# Fitting a helical minibinder to an acyl carrier protein

How do you cover an oily patch that has negative charges at its edges? This site on the acyl carrier protein of Pseudomonas places methionine, phenylalanine and leucine close to several aspartates. A binder has to bury the former without stranding the latter away from water or a polar partner.

Target sequence: MSRIAPFNPRSLSPDRDNSKTQHKETPDVPTTRETIIELISNAKVVADASSLRDNMKLIDQGIDSMDIFAIMLAIQDHYQIQIPDNDIEKLQTVNDLVNYIDAKQ

Starting minibinder, 88 residues: PSPALIRRRRELQRIFASLSLQGQKEMVEALMPIIRMLYRILGRVKDPKEAREVADLLNLMIDLFLEFKDKYYAWDREEEARRSGANQ

The predicted pose of the binder on its target:
């Protein structure tokens, strides 16, 4: 599957949404944590990704190794990076992922 | 993707569909080290044409892994439900 840049001429700037009262609304740029949680949610590997404990290993929260692999693929695709094997072994929690991505940005 | 890669994808899909539940699990598990290997090769290839060929193959393997993982889990859940009902 080749990657094609999304085309949406009206949503290049999403700042026309002025609603401060919607609790699901975030700043114009989501945090790394919010992005990681969204990627995990979209992978459909857990019932409620927002309930994950940030400092607990993903495998200890009911996400098996095949699903963890899928999450790593989604992160690499989203950020357009390749995570080496030695680094992947160290990325066991949501906080590990957030810190790793923040260091790469 | 090339016509050859499209044909290969269909062949792998047919093979996957023919496997037992355990065979499907094993095929999904085997794709993980293959994908890791392709990432390593892609990071080392200098020639742009060869890099594109490796990337096309990597993307195919990733697409198949995600599709096959979901199909395996769907079947595995159906078997779990059947076992629970069979105790009646």
């Amino acid at each position: 599957m080749s990657r094609i840049a999304p085309f949406n001429p009206r949503s290049l700037s999403p700042d026309r949404d002025n609603s401060k009262t919607q609790h699901k609304e975030t700043p114009d740029v989501p945090t790394t944590r919010e992005t990681i949680i969204e990627l995990i949610s979209n992978a459909k590997v857990v019932a409620d990704a927002s309930s994950l404990r940030d400092n607990m290993k993903l495998i200890d929260q009911g996400i098996d190794s095949m699903d963890i692999f899928a999450i790593m693929l989604a992160i690499q695709d989203h950020y357009q990076i390749q995570i080496p094997d030695n680094d992947i072994e160290k990325l066991q929690t949501v906080n590990d992922l957030v810190n790793y991505i923040d260091a790469k940005q | 993707p090339s016509p050859a890669l499209i044909r290969r994808r269909r062949e792998l899909q047919r093979i996957f569909a023919s496997l037992s539940l355990q065979g499907q699990k094993e095929m999904v598990e085997a794709l993980m080290p293959i994908i890791r290997m392709l990432y390593r090769i892609l990071g080392r290839v200098k020639d742009p044409k060869e890099a594109r060929e490796v990337a096309d193959l990597l993307n195919l393997m990733i697409d198949l892994f995600l599709e096959f993982k979901d199909k395996y889990y769907a079947w595995d859940r159906e078997e779990e439900a059947r076992r629970s009902g069979a105790n009646q």

The binder meets the site with helices 2 and 3. Target residues are marked as such below, and all others belong to the binder. Every structure and binding effect here is computed, with nothing measured.

## The hydrophobic centre and its charged borders

Problem: F65 lies against target M66, F69, A70 and L73, while L42 grazes target Q82 and D63 has no steady partner. What does L42I/D63Y/F65Y do?

Solution: The mutant ranks far worse than the starting design, with no reliable docking. Burying a hydroxyl in the oily centre may be costly, though the other substitutions could contribute.

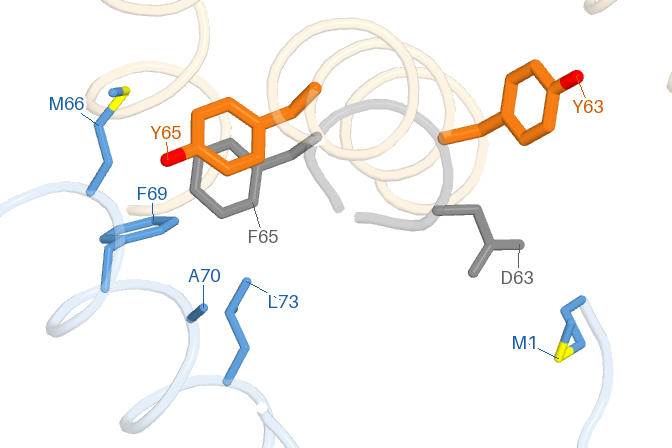
F65Y and D63Y on the earlier pose near target M66, F69, A70 and L73, with old side chains gray, new ones orange and target residues blue. The close-ups each come from a single predicted structure, whose polar contacts are dashed; a bond that most other predictions lack is treated as absent in the text.

Problem: R40 forms a salt bridge with target D85, and K69 forms one with target D67 while touching target M66 and A70. How does R40K/K69Q fare?

Solution: It is predicted to bind far worse, and its placement is uncertain. Lysine shortens one charged side chain and glutamine neutralizes the other, so both bridges may suffer.

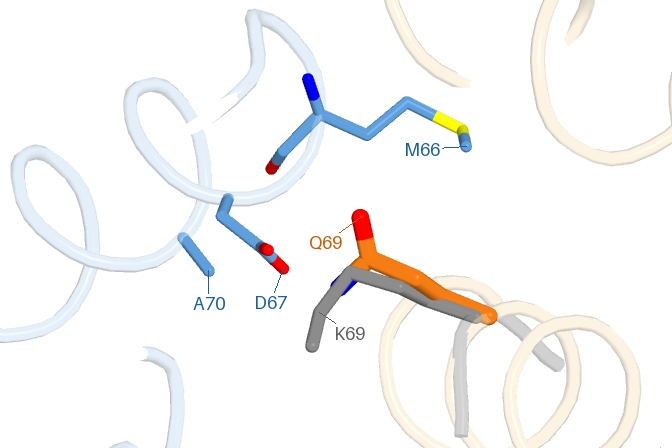
K69Q on the earlier pose, with target M66, D67 and A70.

Problem: R36 rests on target F69 and also pairs with target D85, while R44 has no lasting contact. What follows from R36M/R44E?

Solution: This mutant ranks better and becomes the running best, so both substitutions carry forward. M36 packs against target F69, D85 and I88, and E44 stays unengaged. Methionine may suit this partly oily spot, with R40 still pairing with the aspartate, but its effect is not isolated.

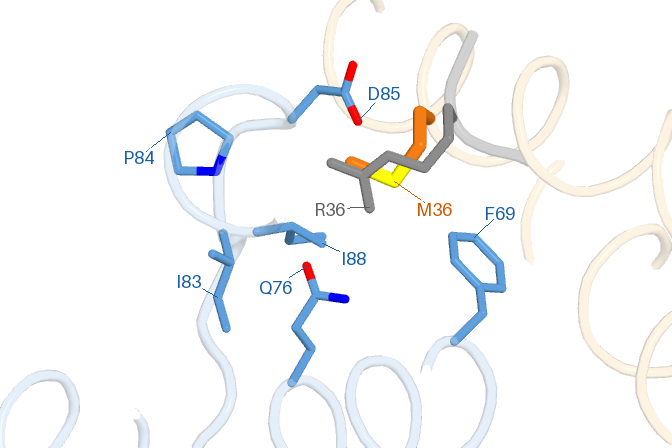
R36M beside target F69, D85 and I88.

Problem: M32 touches target M66 and F69, and A55 has no steady contact. What happens when both grow, in M32W/A55V?

Solution: The predicted effect is strongly negative, and no dependable pose emerges. A rigid indole may fit poorly where methionine can bend.

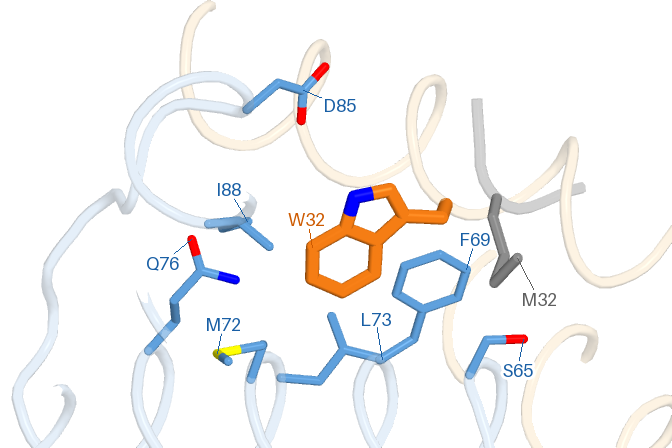
M32W with target S65, F69 and L73.

## The surface around target M66 and L73

Problem: K25 brushes target M66, I62 sits on target L73, and K69 bridges to target D67. How does K25L/I62K/K69F compare?

Solution: It ranks far worse and docks differently. K62 now pairs with target D64 and D67 and touches target M66, while L25 and the binder's F69 have no steady partners. Moving the positive charge may have drawn the binder out of register.

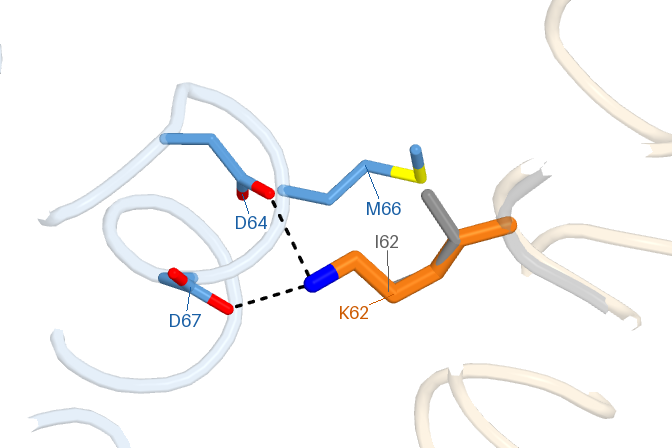
I62K with target D64, M66 and D67, the old binder laid onto the new pose.

Problem: Y39 leans on target Q76 and Q82, F65 covers the centre, and D63 is unpaired. What is the effect of Y39M/D63L/F65V?

Solution: The mutant is predicted to bind much worse and cannot be placed with confidence. Removing two rings probably leaves too much surface uncovered.

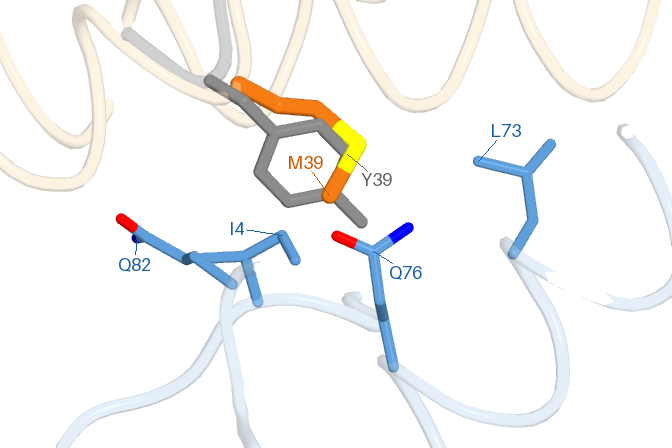
Y39M on the earlier pose, near target L73, Q76 and Q82.

Problem: F65 and K69 both touch target M66 and A70. Where does F65M/K69W leave the design?

Solution: It ranks far below the running best, without a trustworthy pose. The substitutions remove both the central ring and the charge facing target D67, and either loss could matter.

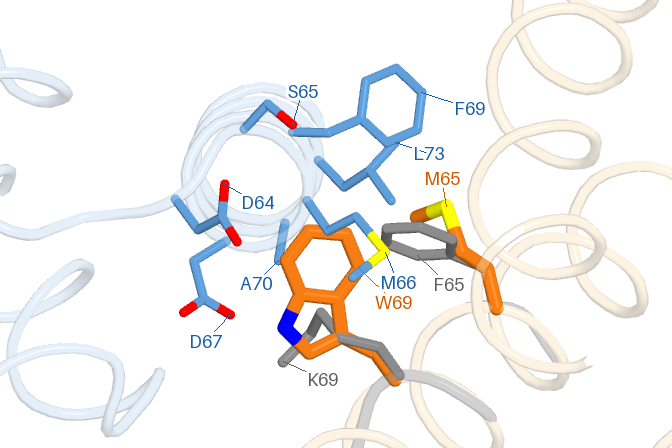
K69W and F65M on the earlier pose, with target M66, D67, F69 and A70.

Problem: Y72 packs against target M66, K25 only skims it, and A55 has no regular partner. What comes of K25M/A55I/Y72L?

Solution: The predicted effect is large and negative. M25 still only skims the methionine, and neither I55 nor L72 holds a contact. Leucine may lack the ring's reach, and the other substitutions add no packing to compensate.

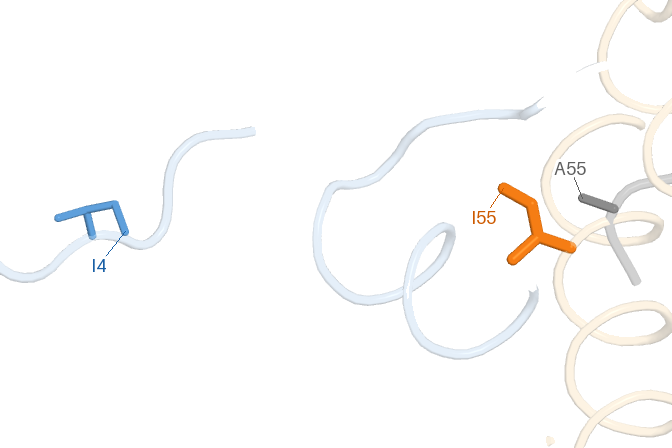
A55I near target I4.

Problem: Y39 contacts target Q76 and Q82, and K69 pairs with target D67. How does Y39A/K69R rank?

Solution: It ranks far worse. R69 keeps the bridge and the contact with target A70, and hydrogen bonds to the backbone of target A43. Y73 gains a hydrogen bond to target D67, and A39 makes a backbone one with target Q82. These bonds may not repay the packing lost by the ring at 39 and between position 69 and target M66.

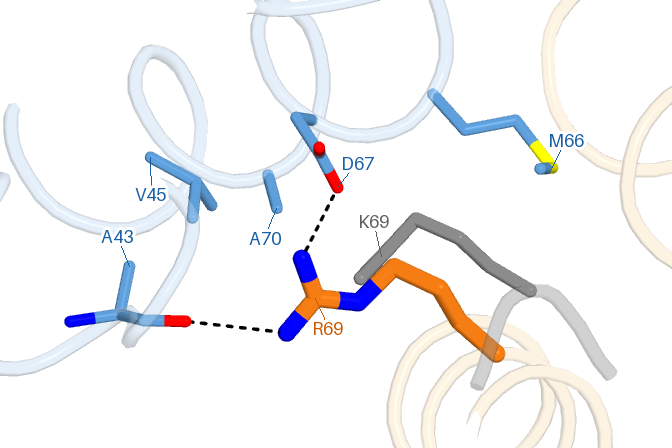
R69 from the K69R substitution, with target A43, M66, D67 and A70.

## Target F69 and the N-terminal flank

Problem: M32 lies across target M66 and F69, while N59 has no stable contact. What does M32L/N59R bring?

Solution: The mutant is predicted to bind far worse, with its docking unresolved. Leucine's branch may fit less well than methionine's straight chain, although the added arginine could also be responsible.

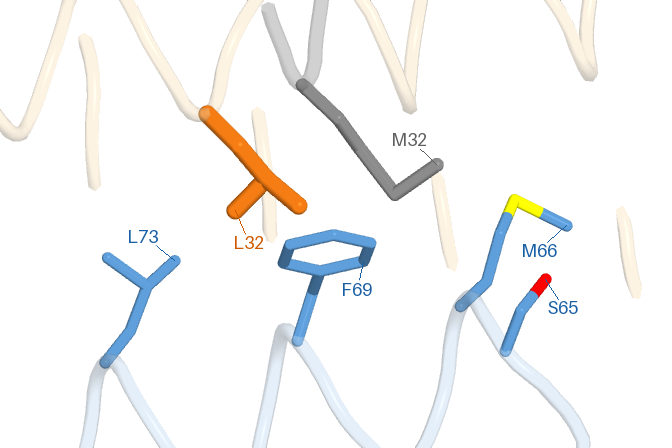
M32L beside target M66, F69 and L73.

Problem: M36 and F65 both contact target F69, and K69 bridges to target D67. How does M36W/F65R/K69F perform?

Solution: It ranks much worse, and no convincing pose is found. Placing a charge on the oily patch while removing one from beside the aspartate probably mismatches both surfaces.

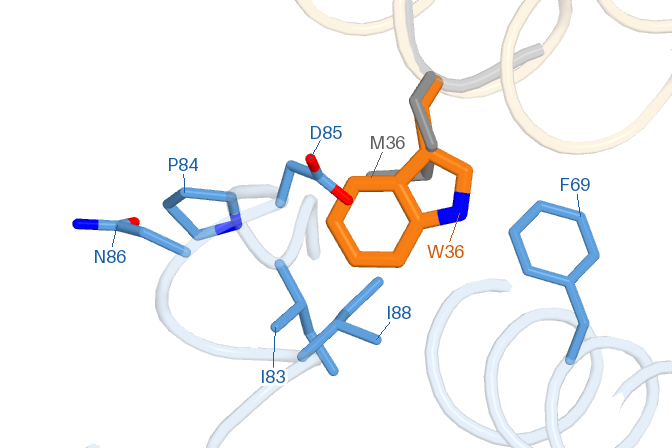
M36W on the earlier pose, with target F69, D85 and I88.

Problem: Y72 touches target M66, whereas A55 and D63 have no steady partners. What is predicted for A55W/D63W/Y72M?

Solution: The predicted effect is strongly negative, and the binder has no settled position. The tryptophans may crowd the target's N-terminal segment, and the ring at 72 is lost too.

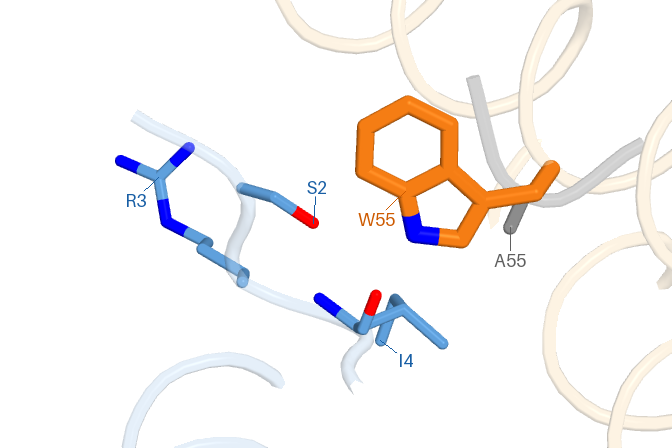
A55W on the earlier pose, near target S2, R3 and I4.

Problem: I35 rests on target F69 and I62 on target L73, with N59 unengaged. What does I35L/N59A/I62L change?

Solution: This mutant ranks far worse and lacks a reliable pose. Leucine and isoleucine are isomers, so branching may matter here, though N59A is not ruled out.

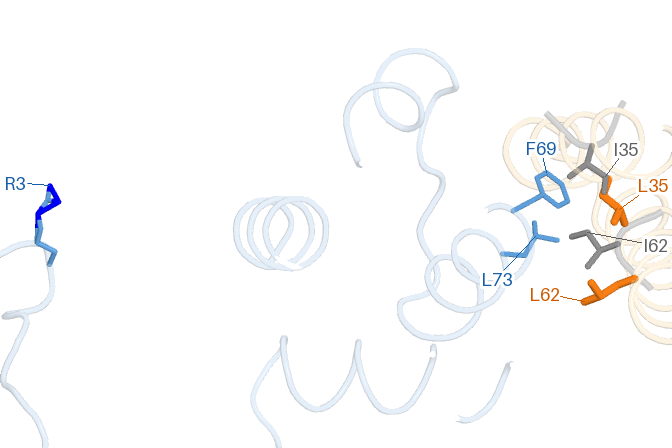
I35L and I62L with target R3, F69 and L73.

Problem: L66 sits on target A70, L42 grazes target Q82, and D63 has no consistent contact. How does L42I/D63E/L66M do?

Solution: It is predicted to bind worse. The binder's M66 reaches target I4, A70 and L73, and I42 meets target F7. E63 stays unpaired, and Y39 loses target Q76. The contacts, mostly gains, do not explain the decline.

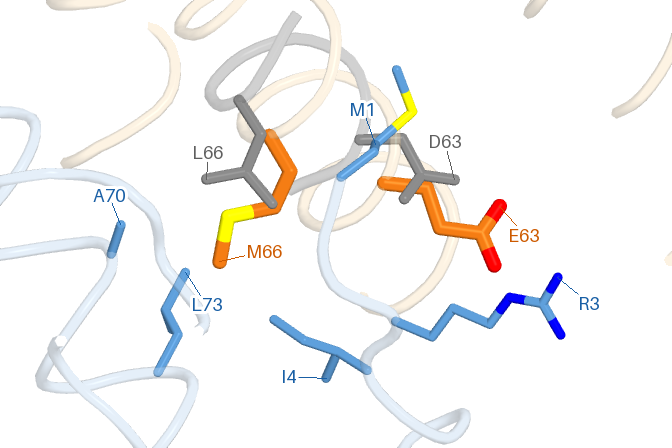
L66M and D63E with target R3, I4, A70 and L73.

Problem: E29 lies against target M66, and I35 against target F69. What happens with E29M/I35F?

Solution: The mutant ranks far worse, with no clear docking. Both side chains are oily, but a ring at 35 may be the wrong shape beside the target's phenylalanine.

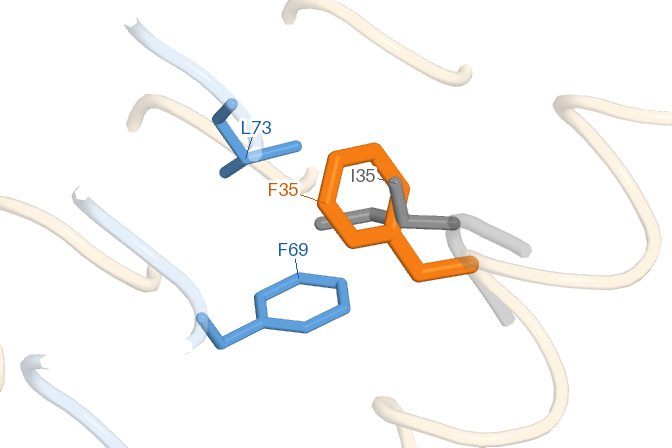
I35F on the earlier pose, beside target F69 and L73.

Problem: L66 covers target A70, while N59 and D63 have no steady contacts. What results from N59V/D63Y/L66K?

Solution: The predicted effect is large and negative, and the pose is uncertain. An alanine offers lysine's charge no partner, which may be part of the cost.

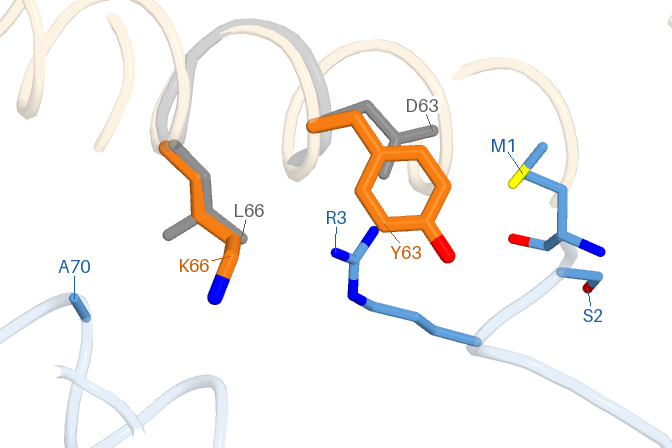
L66K and D63Y on the earlier pose, with target R3 and A70.

## The rim near target Q82 and D64

Problem: G43 only just reaches target Q82, and K71 has no steady partner. Y73 hydrogen bonds to target D64 and touches target M66 and D67. How does G43N/K71A/Y73H fare?

Solution: It is predicted to bind far better and becomes the running best, with all three substitutions kept. N43 hydrogen bonds to target Q82, H73 retains target D64 and M66, and A71 stays unengaged. K25 now packs against target M66, while M32 loses that residue and Y39 loses target Q76. Compact polar groups may suit these edges, but no substitution can be credited alone.

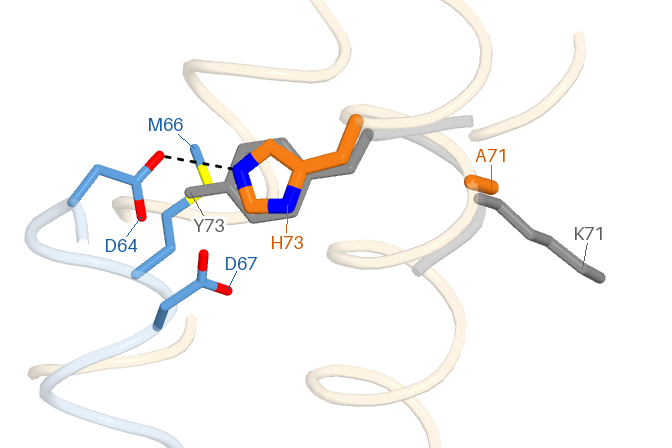
Y73H and K71A with target D64, M66 and D67.

Problem: M32 contacts target F69, R40 bridges to target D85, and L42 brushes target I4 and Q82. What does M32K/R40Y/L42V do?

Solution: It ranks far worse than the running best and finds no dependable pose. A charge beside the phenylalanine and the loss of a salt bridge are both plausible causes.

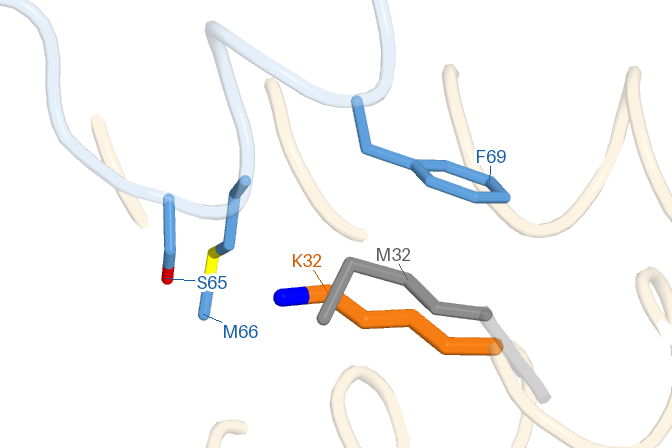
M32K on the earlier pose, with target S65, M66 and F69.

Problem: D63 now forms a salt bridge with target R3, L66 covers target A70, and Y72 touches target M66. What is the outcome of D63E/L66D/Y72F?

Solution: The mutant is predicted to bind worse. F72 keeps its contact, but E63 loses the bridge and D66 hardly reaches the alanine. N43 loses its hydrogen bond, and K69 no longer packs against target D67 and A70. Aspartate at 66 probably covers this nonpolar spot poorly.

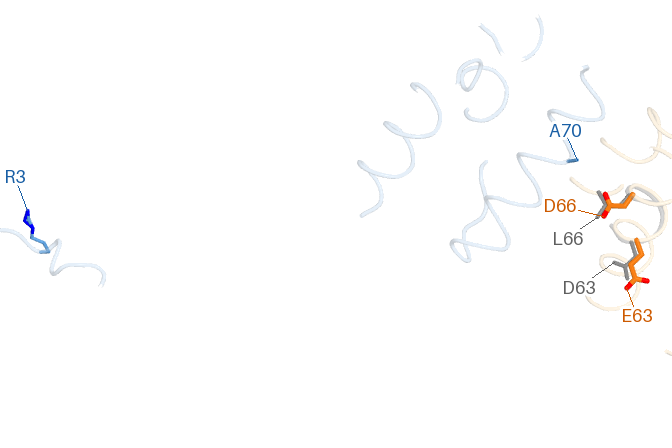
L66D and D63E with target R3 and A70.

## The whole interface

The best design overall carries R36M/G43N/R44E/K71A/Y73H. It ranks far better than the start, and its interface is predicted with confidence.

Final sequence: PSPALIRRRRELQRIFASLSLQGQKEMVEALMPIIMMLYRILNEVKDPKEAREVADLLNLMIDLFLEFKDAYHAWDREEEARRSGANQ

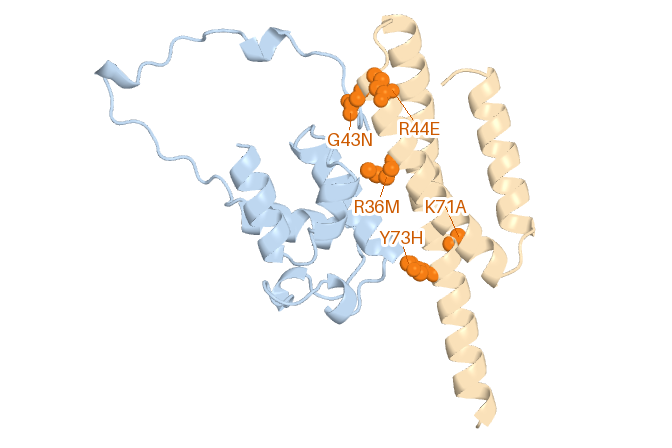
The whole final complex, with the target pale blue, the binder pale orange and side chains that differ from the start as orange spheres.

What does this target want? Every mutant combines substitutions, so preferences at single positions remain inferences. The predictions favor a closely fitted hydrophobic centre: phenylalanine at 65, methionines at 32 and 36 and isoleucine at 35 around target F69, isoleucine at 62 on target L73, and leucine at 66 on target A70. Rings at 39 and 72 extend the packing to target Q82 and M66.

Around that centre, they favor matched polar partners: R40 for target D85, K69 for target D67, D63 for target R3, N43 for target Q82 and H73 for target D64.

They argue against putting charge into the oily centre, giving up the lysine at 69, or resizing and rebranching the central side chains. Extra contacts alone are a poor guide, since some mutants gain them and still rank worse.